# Shaping a minibinder against a TonB-like protein from Kordia

Target, a TonB-like protein from Kordia: MKANKTYIYIALLLVFLSCNSKKETEVTQKPEYLDDIGDTTFNPALDNANFKFCDSTNVLHKRASVAYTGGITAMEKELIKKYKKQPAFESFTGYFFIRFAVNCNNESGRFRWEIVDEEFKETSCPKALEEEIISTVKSLQQWNYPIYRGKSYDGYTFIIVKLKNGNILRS

Starting binder, a 64-residue minibinder: SVGKAQDLTVPEVYEFLVKRSREVKEANPGLSPDEVMREAKQQLLVEASPNPDNAGHLQAKLNA

Predicted starting complex, target first:
């Protein structure tokens, strides 16, 4: 009786893995603009499900850019104003490289980031600092989606947030 | 590159800056992080901006 139950559990695990393998082997033609960068695939652990591309097959990656009302200066002033520093953050000096999309409704989403130190090597920081920086960037609302030859597009962009001793510095 | 006179996408520009900043720092340990980033941005503009439409886009992105 115990051997039969153990055998059943093993078989169920194998079926689960087979289903995952079938999903991984699904033949889907990758859009040139989307799959090569890996940033357009929805990840429920990271992404706001309410963010949607207007046309996910035609996201503008070059020729025109996402802008911010008042330019980079206004964007950085807003970041500094909204950022809620805590004493525990004073141990961190480095950069957040943050990439994301802005859709044709000027909503931001699909945030991905890397954290580097002053030698530009991947590093970590206090979890509360990471959460504060990313939530502050997500709160920016004055994005301008790209317009190219009179047509509106979803666009990709990135920003670099510089910190010294837990303070956001202007670039 | 094939057919790419270096019309880099935003993720390619992003990845370039992360990697090149590290390389510049490693080759020039006496440069400050700001000097390293500035140098990496200049190298990007020289190497990756042959298309006038994309060059203006990159310049605006990199002016910080």
């Amino acid at each position: 009786m115990k051997a039969n139950k153990t055998y059943i559990y093993i078989a169920l695990l194998l079926v689960f893995l087979s289903c995952n393998s079938k999903k991984e082997t699904e033949v889907t033609q990758k859009p040139e603009y989307l799959d090569d960068i890996g940033d357009t695939t929805f990840n429920p652990a990271l992404d706001n499900a309410n963010f949607k591309f207007c046309d996910s097959t035609n996201v503008l990656h070059k020729r025109a850019s996402v802008a911010y009302t008042g330019g980079i200066t206004a964007m950085e002033k807003e970041l500094i104003k909204k950022y809620k520093k805590q004493p525990a953050f004073e141990s961190f000096t480095g950069y957040f490289f943050i990439r994301f999309a802005v859709n044709c409704n000027n909503e931001s989403g699909r945030f991905r980031w890397e954290i580097v130190d002053e030698e530009f090597k991947e590093t970590s920081c206090p979890k509360a600092l990471e959460e504060e920086i990313i939530s502050t960037v997500k709160s920016l609302q004055q994005w301008n989606y790209p317009i190219y030859r009179g047509k509106s597009y979803d666009g990709y962009t990135f920003i670099i947030v510089k910190l010294k001793n837990g303070n956001i510095l202007r670039s | 590159s094939v057919g790419k006179a270096q019309d880099l996408t935003v993720p390619e520009v992003y990845e370039f800056l992360v990697k090149r900043s590290r390389e510049v720092k490693e080759a020039n340990p006496g440069l400050s992080p700001d000097e390293v980033m500035r140098e990496a941005k200049q190298q990007l503009l020289v190497e990756a901006s042959p298309n006038p439409d994309n060059a203006g886009h990159l310049q605006a992105k990199l002016n910080a």

The target site centres on strands carrying the aromatic residues Y95, F97, Y156 and F158, along with the charged R99, E114 and K162. Target loops add I37, F120 and the stretch from H61 to S65. The binder meets this surface with three helices and the loop before helix 1.

All structures and binding outcomes here are computed, not measured. Each round edits the working design, the best binder so far, and edit names always refer to binder positions.

## The aromatic face and the F120 loop

Q: Round 1 makes V10L, Y14L and L17S in helix 1. All three original residues touch target F158. V10 also shares a backbone hydrogen bond with target H61, and Y14 hydrogen-bonds to target F97, R99 and E114. What happens to binding?

A: It is predicted to fall sharply, so the starting binder stays. The variant cannot be placed reliably on the target. Losing the tyrosine's bonds is a plausible cause, but the edits are not separated.

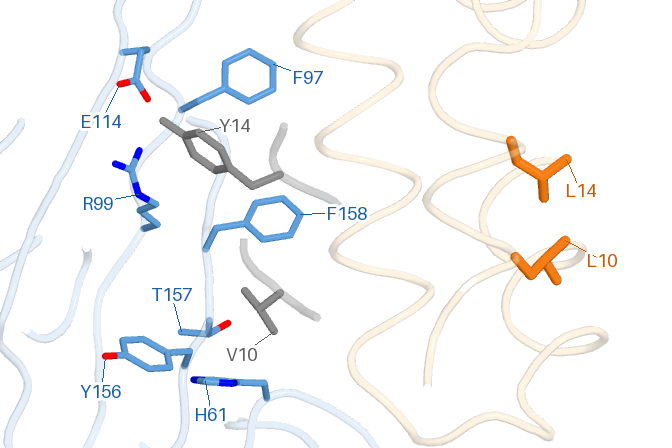
Y14L and V10L are laid onto the earlier pose, with old side chains gray, new ones orange, and target residues including H61, R99, E114 and F158 blue. Only one of the repeated predictions is pictured each time, with dashes for its possible hydrogen bonds; the text counts only contacts that most of the models share.

Q: Round 2 makes S21Y, N54I and N63R. In helix 1, S21 rests on target F120, while N54 and N63 in helix 3 only graze target R63 and I72, respectively. What is the expected effect?

A: Binding is expected to diminish greatly, and the edits are dropped. No dependable pose emerges to explain why, though tyrosine may be too bulky at position 21.

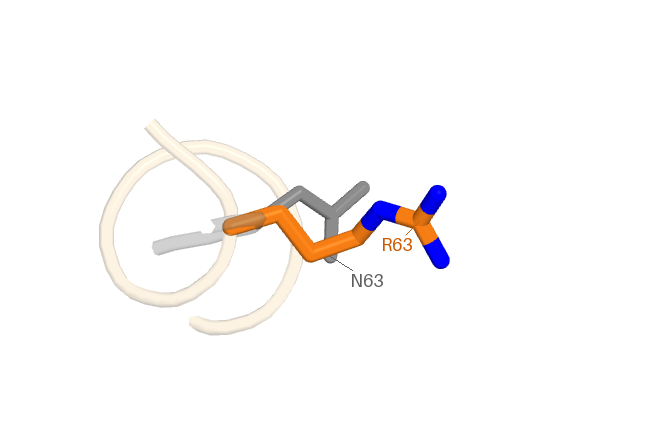
N63R is shown, with no target residue near enough to draw.

Q: Round 3 makes D34Y and V36D in helix 2. D34 hydrogen-bonds to target Y95 and forms a salt bridge with target K162, while V36 lies against target F120. Does binding get worse or better?

A: Much worse, by prediction, and neither edit is kept. The bound arrangement is uncertain, but removing a charge pair and putting a carboxylate beside an aromatic ring could both be costly.

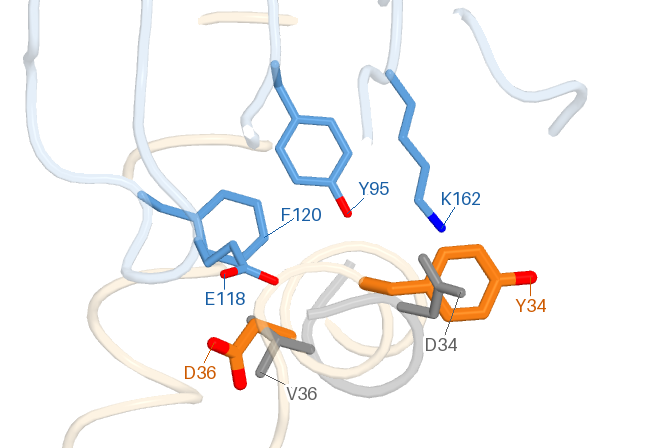
D34Y and V36D are laid onto the earlier pose near target Y95, F120 and K162.

Q: Round 4 makes S21T alone, where the helix 1 serine touches target F120. Does this weaken the interaction?

A: No, the predicted interaction tightens greatly, and S21T enters the working design. T21 still touches target F120, while binder R22 loses contact with target K121. The added methyl group may fit the ring more snugly, though the contacts do little to explain so large a gain.

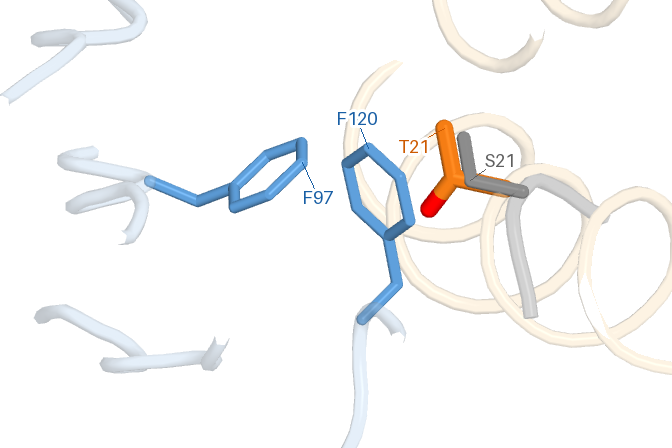
S21T is shown beside target F97 and F120.

Q: Round 5 makes V18L and T21L in helix 1, where V18 touches target F97 and T21 touches target F120. What happens to binding?

A: It is predicted to stay about level, so the working design stands. L18 keeps target F97, and L21 reaches both rings. Other contacts come and go: binder L17 gains target F97, while binder P33 loses target Y95. Gains and losses may cancel.

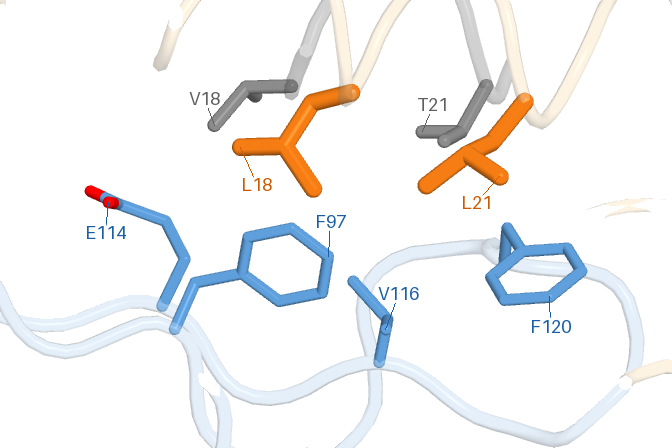
V18L and T21L are shown with target F97, E114, V116 and F120.

## The H61 to S65 loop and its neighbours

Q: Round 6 makes E15R, T21L and H57F. In helix 1, E15 touches target I37 and T21 target F120. In helix 3, H57 lies along target R63, A64 and S65. What effect is expected?

A: Binding is expected to improve, and all three edits are carried forward. R15 touches target L34 and I37, L21 spans target F97 and F120, and F57 meets target K62 and R63. The phenyl ring may suit the hydrocarbon stems of those basic residues, but no single edit can take the credit.

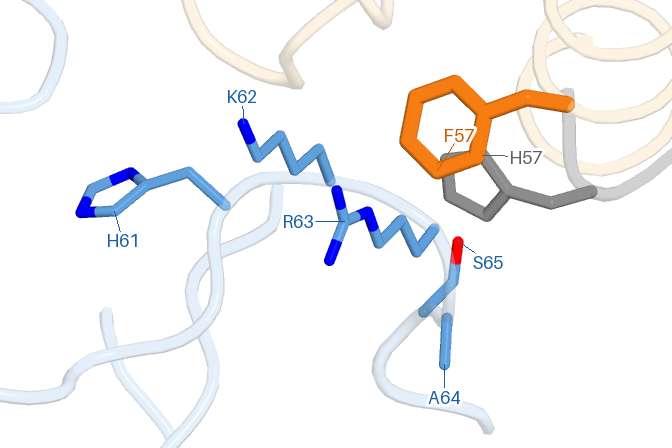
H57F is shown against target residues H61 to S65.

Q: Round 7 makes P11I, L21I and F57H. Early in helix 1, P11 touches target I37, H61 and Y156. L21 spans target F97 and F120, and F57 meets target K62 and R63. Is binding worse or better?

A: Far worse in the prediction, so the edits are discarded. I11 keeps only target I37, H57 touches target S65 instead, and I21 retains both rings. Reduced packing at positions 11 and 57 may contribute, as may binder R22 no longer resting on target F120.

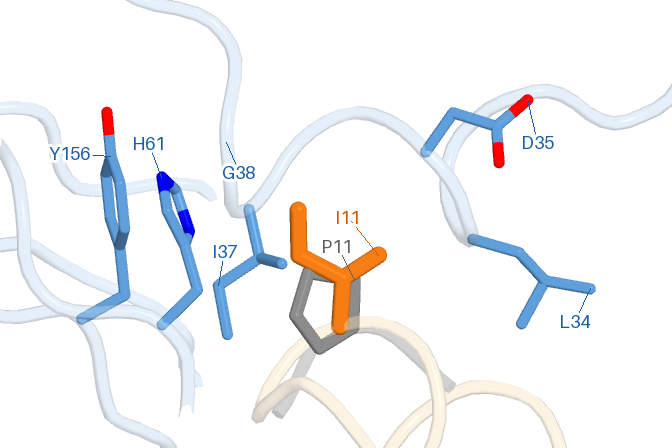
P11I is shown with target I37, H61, Y156 and their neighbours.

Q: Round 8 makes T9E and L17Y. T9, in the binder's loop, touches target H61 and K62, and L17 leans on target F158. Does the pair weaken the interaction?

A: Yes, the modelled interaction weakens greatly, and the working design is unchanged. E9 keeps the same partners, but Y17 trades target F158 for F97 and I160. Binder Y14 also loses its hydrogen bond to target R99, suggesting that the larger ring may disturb its neighbour.

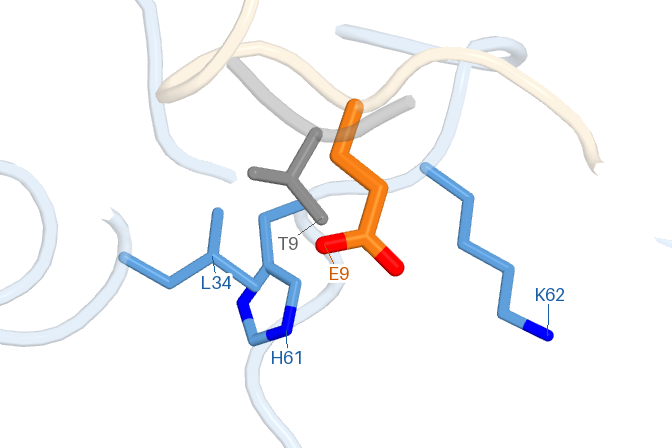
T9E is shown near target L34, H61 and K62.

Q: Round 9 makes F57D, replacing the ring that lies against target K62 and R63. What happens to binding?

A: Predicted binding drops steeply, so F57 stays. D57 only brushes the target loop, and binder K61 loses its contacts with target F158. Despite the positive charges nearby, this position seems to need nonpolar bulk more than a short acidic group.

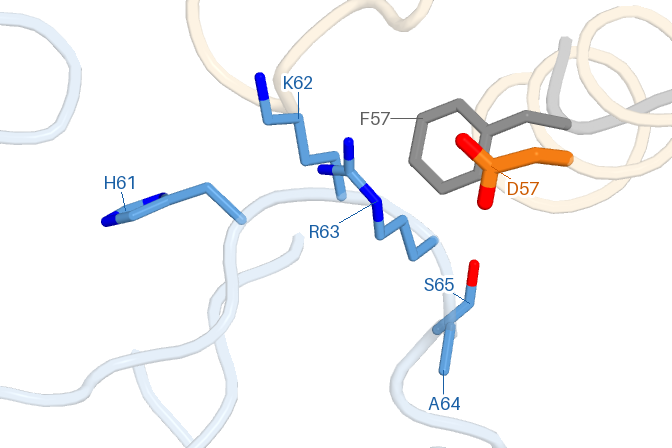
F57D is shown beside target residues H61 to S65.

## Around target F158 and F120

Q: Round 10 makes L21A and K61M. L21 touches target F97 and F120, while K61 in helix 3 rests on target F158 and hydrogen-bonds to its backbone. What is the expected effect?

A: Little or none is expected, and the edits are not adopted. A21 keeps only target F120, and M61 touches target F158 without the hydrogen bond. New contacts from binder L17 to target F97 and binder M37 to target F120 may compensate for the smaller alanine.

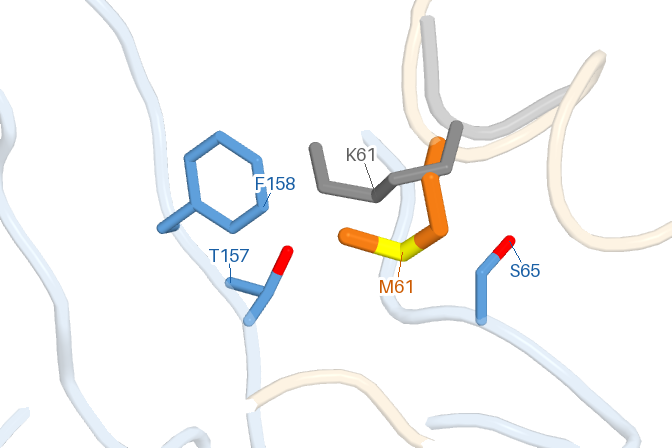
K61M is shown with target S65, T157 and F158.

Q: Round 11 makes R15E, L21M and R22F in helix 1. R15 touches target L34 and I37, L21 touches target F97 and F120, and R22 lies on target F120 and hydrogen-bonds to its backbone. Does binding get worse or better?

A: It is computed to be much worse, and nothing is kept. E15 loses target I37, M21 holds both rings, and F22 touches target P31 and F120 without the hydrogen bond. Binder Y14 also loses its bonds to target R99 and E114. These polar losses may outweigh the new packing.

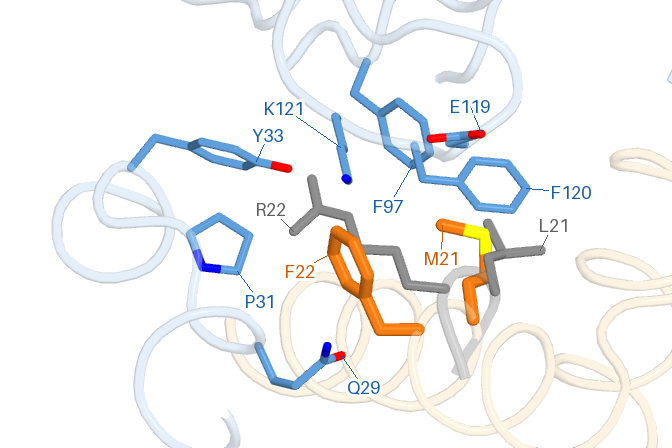
R22F and L21M are shown among target residues including P31, F97 and F120.

Q: Round 12 makes R22A, F57I and K61R. R22 and K61 hydrogen-bond to the target backbone at F120 and F158, respectively, and F57 meets target K62 and R63. Do these edits weaken the interaction?

A: Yes, a large weakening is predicted, so they are set aside. A22 touches target F120 without bonding to it, I57 merely grazes target R63, and R61 leaves target F158 for S65. Loosening these separate spots together may account for the drop.

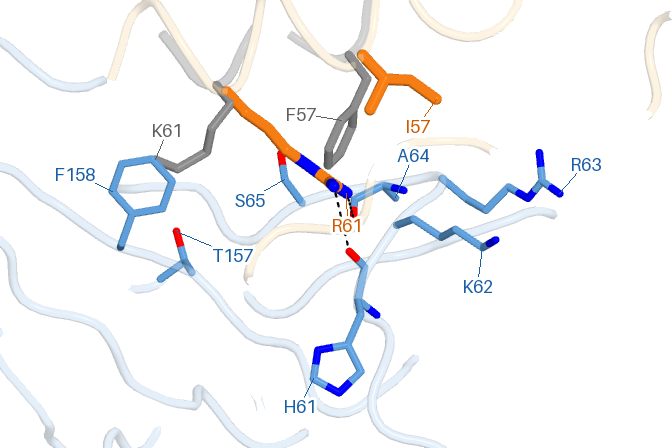
K61R and F57I are shown with target H61 to S65, T157 and F158.

Q: Round 13 makes F57L alone, at the helix 3 ring that touches target K62 and R63. What happens to binding?

A: Predicted binding stays about the same, and F57 remains. L57 only skims target A64 and S65, binder D7 gains a salt bridge with target K62, and binder K61 loses its bond to the target backbone. Compared with aspartate, leucine may preserve enough nonpolar character, though its sparse contacts do not explain the tolerance.

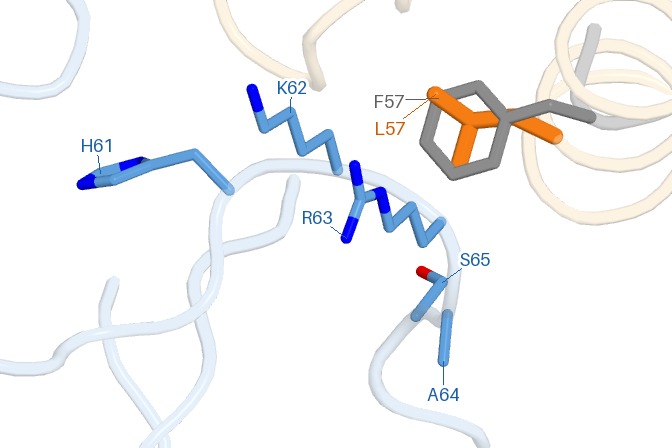
F57L is shown alongside target residues H61 to S65.

Q: Round 14 makes V10A, L17M and R22K. V10 touches target Y156, T157 and F158, L17 touches target F158, and R22 bonds to the backbone of target F120. What effect is expected?

A: Binding is expected to diminish sharply, and the working design stands. A10 keeps its backbone bond to target H61, but of the strand residues it reaches only Y156. M17 and K22 scarcely reach target F97 and F120, respectively. Thinner contact along helix 1 is the likely cause.

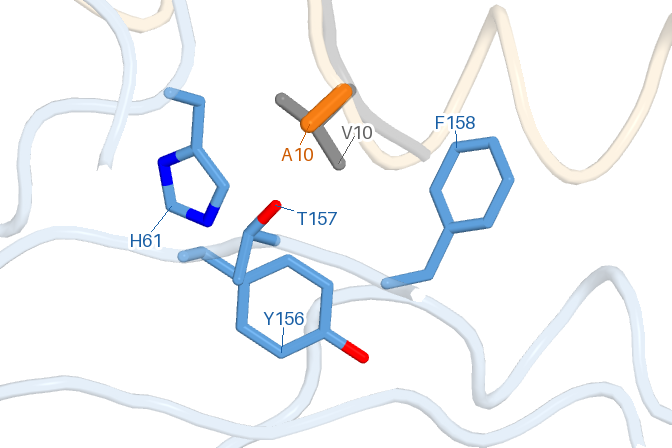
V10A is shown with target H61, Y156, T157 and F158.

Q: Round 15 makes V18G and K61L. V18 touches target F97, and K61 lies on target F158 while bonding to its backbone. Is binding worse or better?

A: Better, according to the prediction, and both edits join the working design. G18 has no lasting target contact, and L61 rests on target F158. Binder Y14 gains packing with target E114, and binder F57 with target A64. Leucine may suit the aromatic surface, or glycine may let helix 1 settle, but neither edit is tried alone.

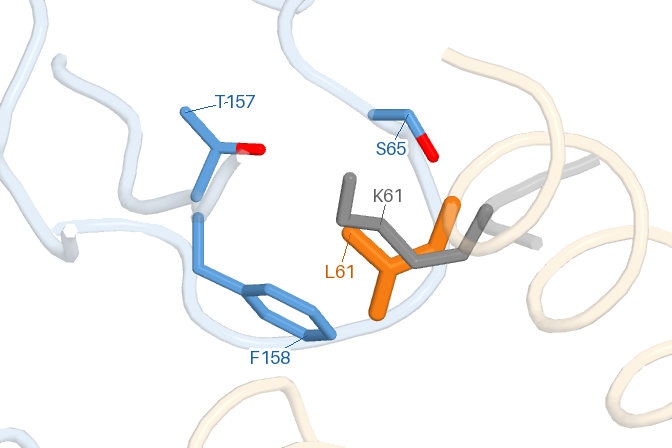
K61L is shown near target S65, T157 and F158.

## The binder's leading loop and helix 1

Q: Round 16 makes L8Q, at a loop leucine that only brushes target H61, K62 and R63. Does this weaken the interaction?

A: Yes, the predicted interaction weakens greatly, so L8 stays. Q8 grazes only target H61, and the binder shifts. Binder V10 loses its backbone bond to target H61, and binder D7 and T9 lose their packing with target K62. Leucine may hold the binder's loop in shape despite making little direct contact.

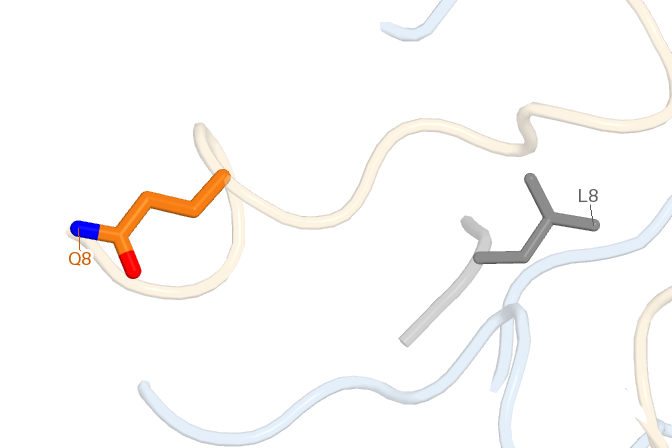
L8Q is shown with the old binder laid onto the new pose and no target residue near enough to draw.

Q: Round 17 makes V13P and K25V in helix 1, where V13 touches target F158 and K25 touches target E119. What happens to binding?

A: Modelled binding goes far down, and both edits are dropped. P13 still touches target F158 and V25 meets target F120, but the binder moves. Binder V10 loses its backbone bond to target H61, while binder A55 and G56 bond to the backbone of target K62. Proline, lacking an amide hydrogen, may distort the helix.

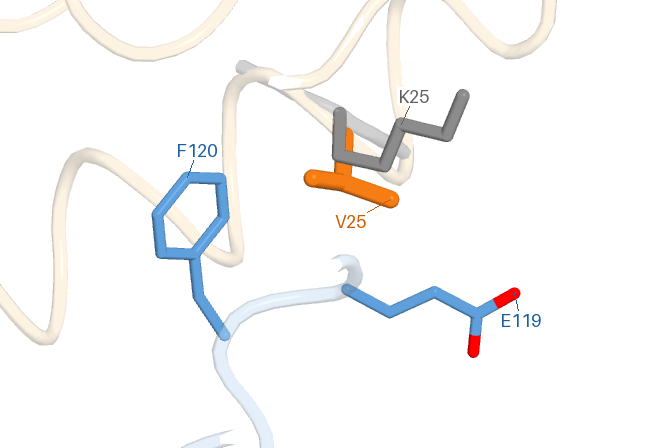
K25V is shown near target E119 and F120, with the old binder laid onto the new pose.

Q: Round 18 makes L8A, V10I and Y14E. L8 grazes target H61 to R63, and V10 touches target H61, Y156 and T157. Y14 sits among target I37, F97 and F158, hydrogen-bonding to target R99, E114 and the F97 backbone. What is the expected effect?

A: Binding is expected to diminish greatly, and the edits are not kept. In a shifted pose, A8 has no stable contact, I10 lacks the backbone bond to target H61, and E14 contacts only target R99, forming a salt bridge. That charge pair probably cannot replace the tyrosine's network, though the other edits may contribute.

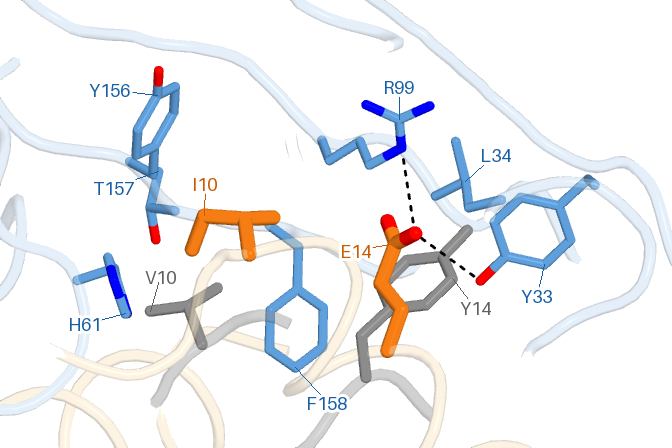
Y14E and V10I are shown with target residues including H61, R99, Y156 and F158.

## The whole interface

The best design overall comes from round 15 and is predicted to bind far better than the start. It carries E15R, V18G, S21L, H57F and K61L.

Final sequence: SVGKAQDLTVPEVYRFLGKRLREVKEANPGLSPDEVMREAKQQLLVEASPNPDNAGFLQALLNA

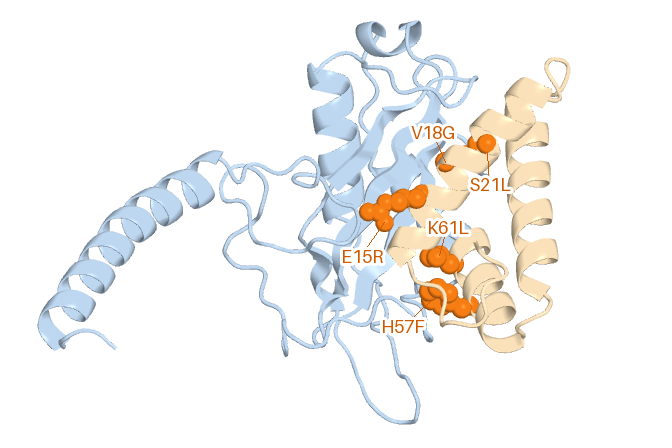
The final complex is shown with the target pale blue, the binder pale orange and the side chains that differ from the start as orange spheres.

The predictions favor a binder whose helix 1 covers the target's aromatic face while keeping its hydrogen bonds. Binder V10 pairs with the backbone of target H61, binder Y14 combines ring packing with bonds to target F97, R99 and E114, and binder R22 bonds to the backbone of target F120. Nonpolar V13, L17, V36 and M37 on the binder fill out the interface, and binder D34 pairs with target K162. Support for these roles comes from contacts and combined edits.

At binder position 21, the predictions favor modest nonpolar surface against target F120: threonine far outperforms serine, and leucine and alanine both work in combination. Position 57 does well with phenylalanine or leucine, and position 61 accepts leucine or methionine against target F158.

The predictions argue against aspartate at binder position 57 and glutamine at position 8. Less certainly, because other edits accompany them, they also disfavor tyrosine at 17 or 21, proline at 13, an acid at 36, and replacing binder V10, Y14 or R22.